Scientist: The target is a protein tyrosine phosphatase from a Nitrososphaeria archaeon: MRDRLRSSFYITSHVSPYKTSYKAIYIFNYKWKIEDKLSMSRAGELGRLIRGIMTDRPYNFSWFTEEIAASGRPVNKDQLEWLVKNGIKAIISLTEERLPSKFIEGLGIEYIHYPLIDHEEPSVEQLVELVNLIDQYLKMGKPVLIHCAAGLGRTGTLLASYLVLKKGFNANEAIREVRMKRPGSIEPCQENAVRLLEEYIKINRIK

The starting nanobody, numbered sequentially along its chain, is: DVQLQASGGGSVQAGGSLRLSCVASQNVSIFNQLGWYRQVPGSQRERVALIVKGADGYAGSVEGRFTISRDNAKNSIYLQMNNLKPEDSAVYYCRAYRGRSYWGQGTQVTVSS

The two are predicted to dock like this:
Amino acid sequence: MRDRLRSSFYITSHVSPYKTSYKAIYIFNYKWKIEDKLSMSRAGELGRLIRGIMTDRPYNFSWFTEEIAASGRPVNKDQLEWLVKNGIKAIISLTEERLPSKFIEGLGIEYIHYPLIDHEEPSVEQLVELVNLIDQYLKMGKPVLIHCAAGLGRTGTLLASYLVLKKGFNANEAIREVRMKRPGSIEPCQENAVRLLEEYIKINRIK
Amino acid sequence: DVQLQASGGGSVQAGGSLRLSCVASQNVSIFNQLGWYRQVPGSQRERVALIVKGADGYAGSVEGRFTISRDNAKNSIYLQMNNLKPEDSAVYYCRAYRGRSYWGQGTQVTVSS
């Protein structure tokens, strides 16, 4: 009885090879055509809908701790205003270019531009400086946003470095914690930066 | 011991400019952080500009109007303040940090309407 039921499920989806090929090509072209229209003409309507959803907060925003948040690059002043309304008092921007001043002007935040080269591992010195900036903001009672382009590579590396320097994590624990909270964080070469930081602490007994 | 001497304050009409200077008794290059703060009576001291090794930063209230800089040869830190507003009126203090904070004595900025 059990085998007949499984055989029934196994057999039910066969279609002729020629029509299956045509259907598969048609479905692929239909999907491709939808994606193409989203990029050319219908992208305007869907893009405005997606941007409307995304305009209230930066891409990939989440709280990493009660006082440290992470995101991708903010794209307009409304997103900066959203950050302020949601308790962010400082922004550490890791992108190679500054955010436009018009996004930041007049807001009740502090904006630090600390550029890190995309897809490269930061130096131990850079990570220590950045973690000390984070720690300073927290001691001042200022929740801080860290961002890069997508909020994953450079941002994730800094979050892991914070855990190593300030929370007693080893490098592997820190990387795992960041990736658990923010999937896709930390590129393979950036893992090395966190490991070098751990080694530096052991040698120099950085508190 | 490090001493900081702030100067360049004064009175100016809204829309005007001032340049603050802060001369250190030692090389400014030895400090991890250099900054400018301001304080209005009855309020806490607020940071308006910061230099760290790889970066600079500003309060949103002065973004695009103020520029911090340093001159290592003159052991000096500067704050260029453009398009001044009455809200910028305060005592301005320079700060240098290396393990502890060193503060200038302050210089008054008054911006009238």

Colleague: All structures and binding effects here are computed rather than measured, so they may be mistaken.

Scientist: What does G57→I do in the nanobody's CDR2?

Colleague: Predicted affinity decreases sharply. G57 only grazes Y111 and I112 on a target strand, and with isoleucine there is no reliable binding pose. A branched side chain may not fit so close to that strand.

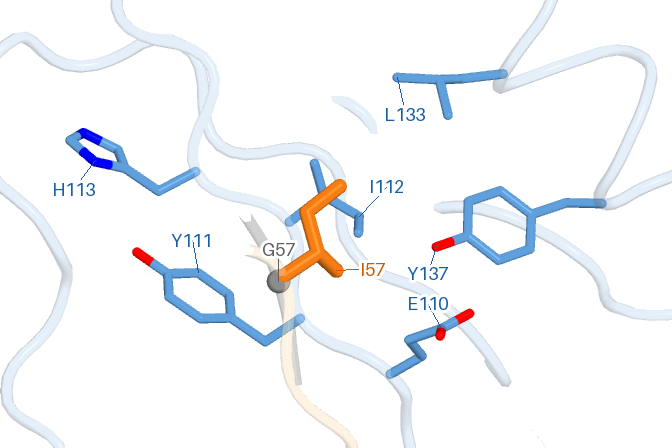
G57→I overlaid on the earlier pose near target Y111, I112 and H113, with the old side chain gray, the new one orange and target residues blue. Here and below, any dashes link polar atoms that lie close in one sampled model; a bond that most other predictions lack is treated as absent in the text.

Scientist: And a flat ring there, G57→F?

Colleague: It also ranks far worse, with no dependable pose. Both replacements add bulk and restrict the backbone, so I infer that the site needs glycine's small size or flexibility.

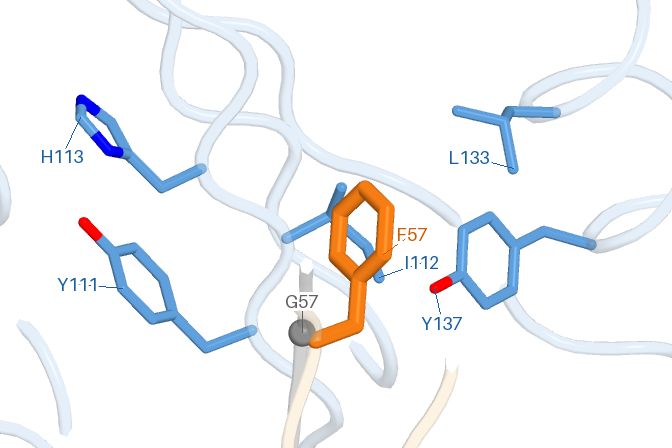
G57→F overlaid on the earlier pose near target I112, L133 and Y137.

Scientist: Next door, what about Y58→V?

Colleague: It scores far below the starting design. The binder's Y58 makes a backbone-to-backbone hydrogen bond with target Y111, and the valine candidate has no convincing placement. Valine has the same bonding groups in its backbone, so that contact alone doesn't explain the loss.

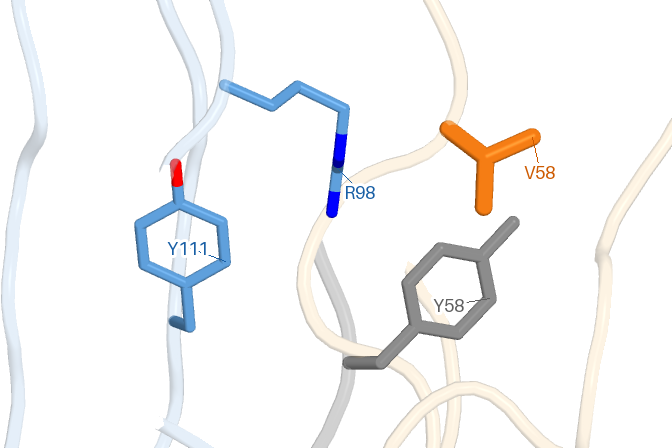
Y58→V overlaid on the earlier pose near target R98 and Y111.

Scientist: How does the polar Y58→N fare?

Colleague: It is far inferior by the score. Again the pose is uncertain, so the bond to Y111 can't be counted on. Neither smaller residue stands in for tyrosine, perhaps because the ring helps hold the local shape.

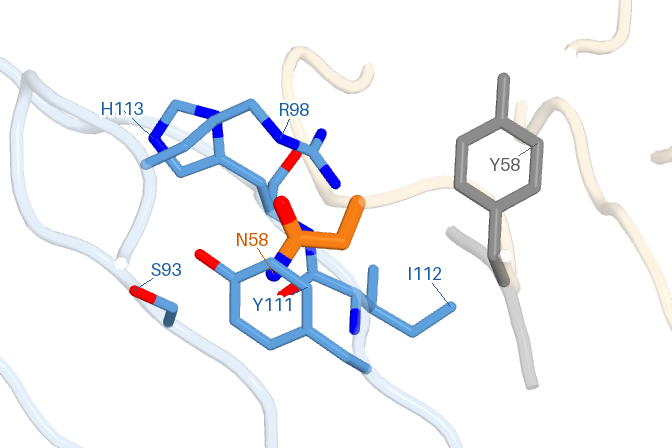
Y58→N overlaid on the earlier pose near target R98, Y111 and H113.

Scientist: What happens with D56→Y?

Colleague: Predicted affinity drops steeply. D56, also in CDR2, forms a salt bridge with target R98 and a backbone hydrogen bond with H113. Tyrosine yields no trustworthy pose, plausibly because it removes the charge that pairs with the arginine while adding bulk.

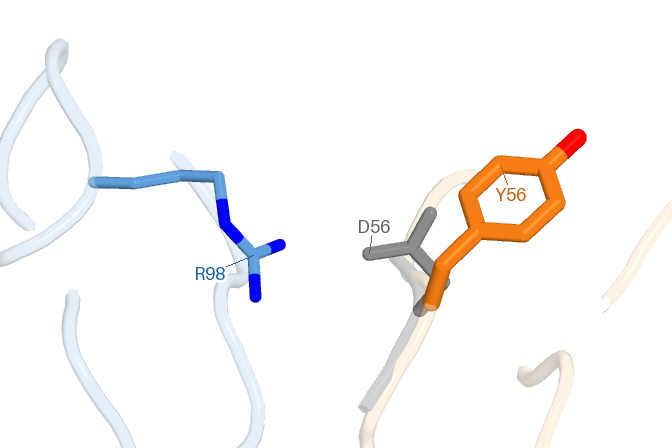
D56→Y overlaid on the earlier pose near target R98.

Scientist: Over in CDR1, what about Q33→E?

Colleague: The modelled interface improves, and this becomes the current lead. Glutamate keeps glutamine's hydrogen bond to Q136 on a target helix. Elsewhere, the binder's V52 takes over from K53 in packing against target E129, and K53 gains a backbone hydrogen bond to it. The benefit may come from that rearrangement or from the new charge; the contacts don't settle it.

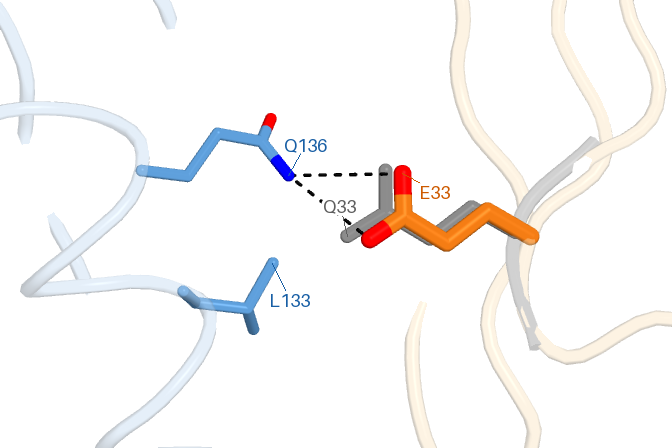
Q33→E near target L133 and Q136.

Scientist: With E33 in place, how does G54→V do?

Colleague: It ranks far below the current lead. This CDR2 glycine lightly touches target H113, Y114, P115 and E129, and valine leaves the pose unresolved. The loop may need glycine to turn in that space.

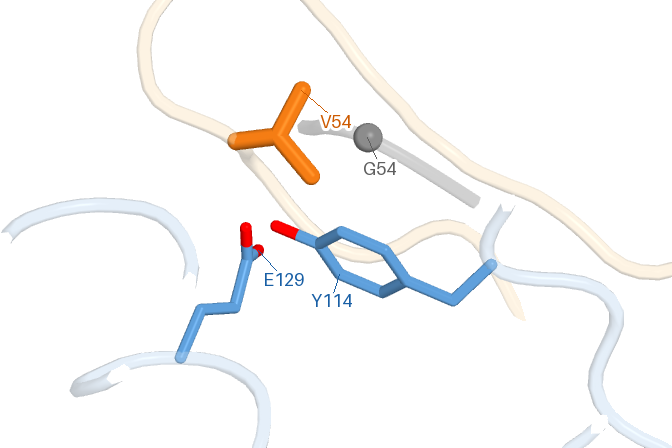
G54→V overlaid on the earlier pose near target Y114 and E129.

Scientist: What about L50→W, at the start of CDR2?

Colleague: The modelled interface deteriorates. Leucine only brushes target I112 and L133, whereas tryptophan packs against E110 and I112. However, the binder's E33 and R47 both lose their hydrogen bonds to Q136, and packing on E129 passes from V52 back to K53. The large ring may nudge its neighbours out of position.

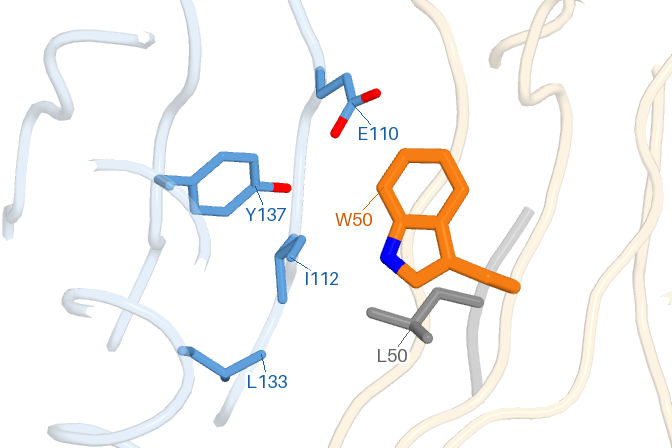
L50→W near target E110, I112, L133 and Y137.

Scientist: And tryptophan at another site, Y58→W?

Colleague: That scores far below the current lead, with no credible pose to preserve the Y111 backbone bond. Aromatic character is apparently not enough. Since valine, asparagine and tryptophan all lose, tyrosine's particular shape or its hydroxyl may matter.

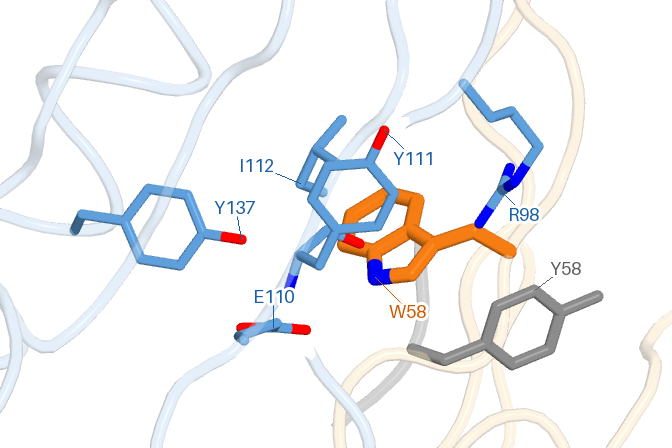
Y58→W overlaid on the earlier pose near target R98, E110 and Y111.

Scientist: What does K53→H do?

Colleague: Predicted affinity decreases greatly. K53, in CDR2, has a salt bridge with target E125 as well as its backbone bond to E129, while the histidine candidate can't be placed reliably. Being shorter and mostly uncharged, histidine is probably a poor substitute beside two glutamates.

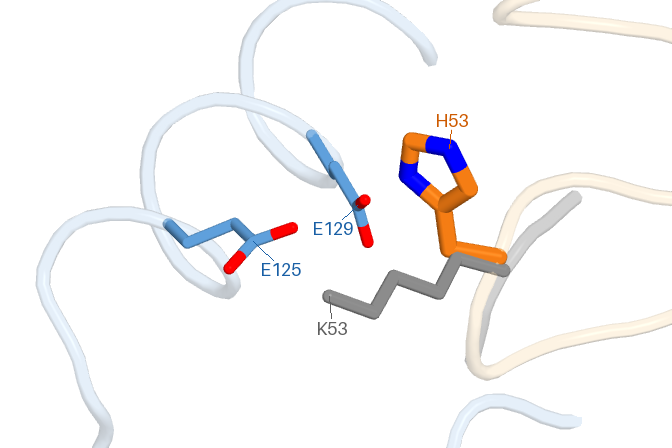
K53→H overlaid on the earlier pose near target E125 and E129.

Scientist: Back at position 50, how about L50→F?

Colleague: It is superior by the score and becomes the current lead, carrying Q33→E/L50→F. Phenylalanine packs against target I112, which leucine hardly reaches, and the binder's R47 gains a hydrogen bond to Y137. Both Q136 bonds disappear and K53 replaces V52 against E129, just as with tryptophan, so those changes alone can't explain tryptophan's result. I infer that the smaller ring fits this hydrophobic patch without pressing on the charged E110.

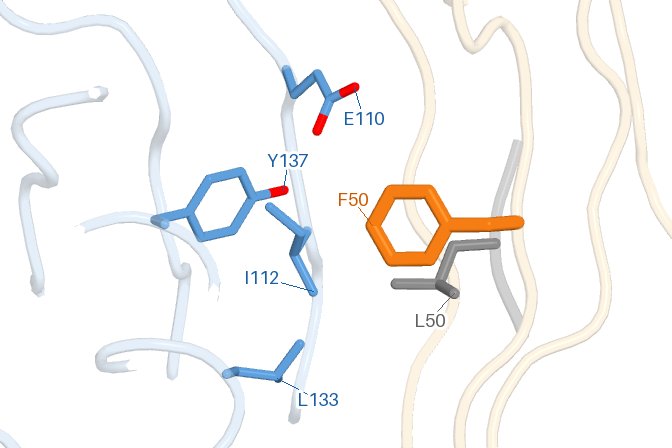
L50→F near target E110, I112, L133 and Y137.

Scientist: What follows from A55→G, in the same loop?

Colleague: Predicted affinity increases substantially, making Q33→E/L50→F/A55→G the current lead. Alanine packs against target Y114, while glycine only skims H113 and Y114. But the binder's F50 now packs against L133 too, and V52 gains Y114 and E129, the latter in place of K53. Removing the methyl group seems to let the loop settle so that its neighbours pack better.

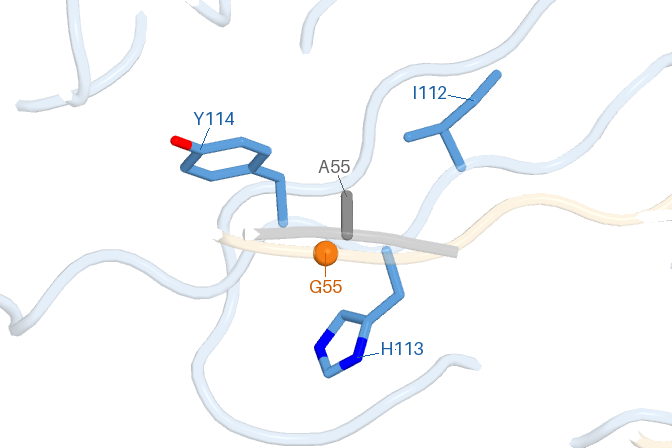
A55→G near target I112, H113 and Y114.

Scientist: And G55→V on that design?

Colleague: It ranks far worse. Valine restores direct packing on target Y114, and the binder's K53 and E63 gain contacts with E129 and Y111, respectively. Yet F50 loses L133, V52 loses Y114, and R47 loses its bond to Y137. A side chain here appears to prop the loop away from more useful contacts.

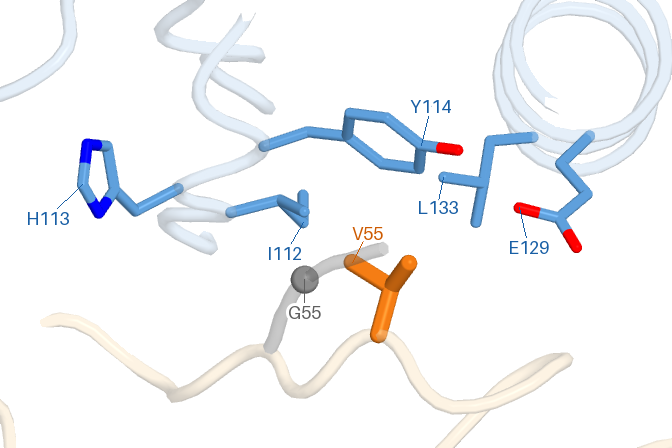
G55→V near target H113, Y114, E129 and L133.

Scientist: How does G55→F compare?

Colleague: The modelled interface deteriorates markedly. The ring packs against target Y114, binder E63 meets Y111, and new salt bridges join binder K53 to E129 and binder K85 to E105. But V52 loses its packing on Y114, E129 and L133. Alanine, valine and phenylalanine all touch Y114 and all trail glycine, which suggests that this spot is better left to V52.

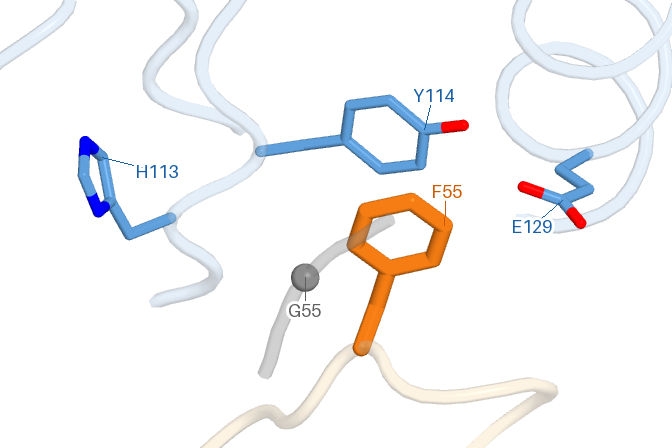
G55→F near target H113, Y114 and E129.

Scientist: What does G54→V do now that position 55 is glycine?

Colleague: It scores below the current lead, though this time there is a pose. Valine packs against target Y114 and P115, and the binder's R47 regains its bond to Q136, but G54's backbone hydrogen bond to E129 is lost. Glycine wins in both backgrounds, probably because it lets the loop bend close to the target.

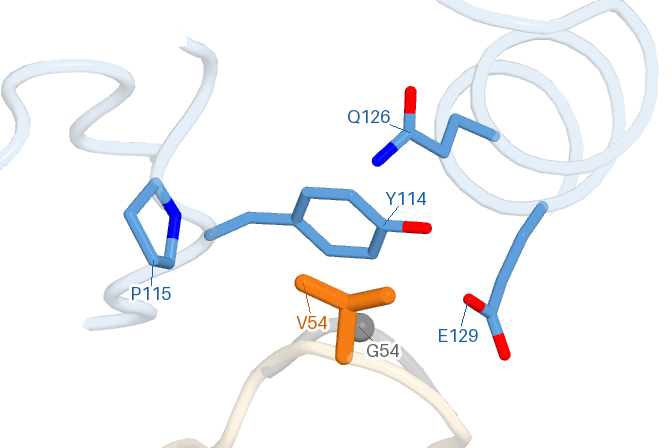
G54→V near target Y114, P115 and E129.

Scientist: Which design comes out best overall?

Colleague: Q33→E/L50→F/A55→G, which ranks far above the start and has a confidently predicted interface: DVQLQASGGGSVQAGGSLRLSCVASQNVSIFNELGWYRQVPGSQRERVAFIVKGGDGYAGSVEGRFTISRDNAKNSIYLQMNNLKPEDSAVYYCRAYRGRSYWGQGTQVTVSS

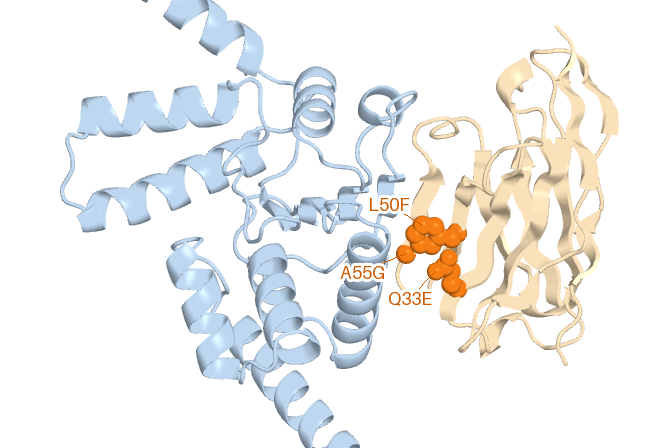
The final complex, with the target pale blue, the binder pale orange and the side chains that differ from the start as orange spheres.

Scientist: So what does this target want from a binder?

Colleague: The predictions favor a CDR2 that lies close along the target's strand, with backbone hydrogen bonds from binder D56 to H113 and Y58 to Y111, continued by framework G60 to G106 and I109. They favor acidic D56 and tyrosine at 58, a medium-sized ring at 50 against target I112 and L133, and compact, hydrophobic V52 against Y114, E129 and L133.

Binder K53 and G54 bond to E129 through the backbone. Lysine is preferred to histidine at 53, although its E125 salt bridge is absent from the best design, and glutamate is preferred to glutamine at 33 without a lasting contact to explain it. In the framework, R47 pairs with target E110 and Y137, and E63 with R98 and the helix around S101, though neither is varied here.

Above all, the predictions favor glycine at 54, 55 and 57. Avoid bulk there and tryptophan at 50, since a new contact can cost the neighbouring residues more than it adds.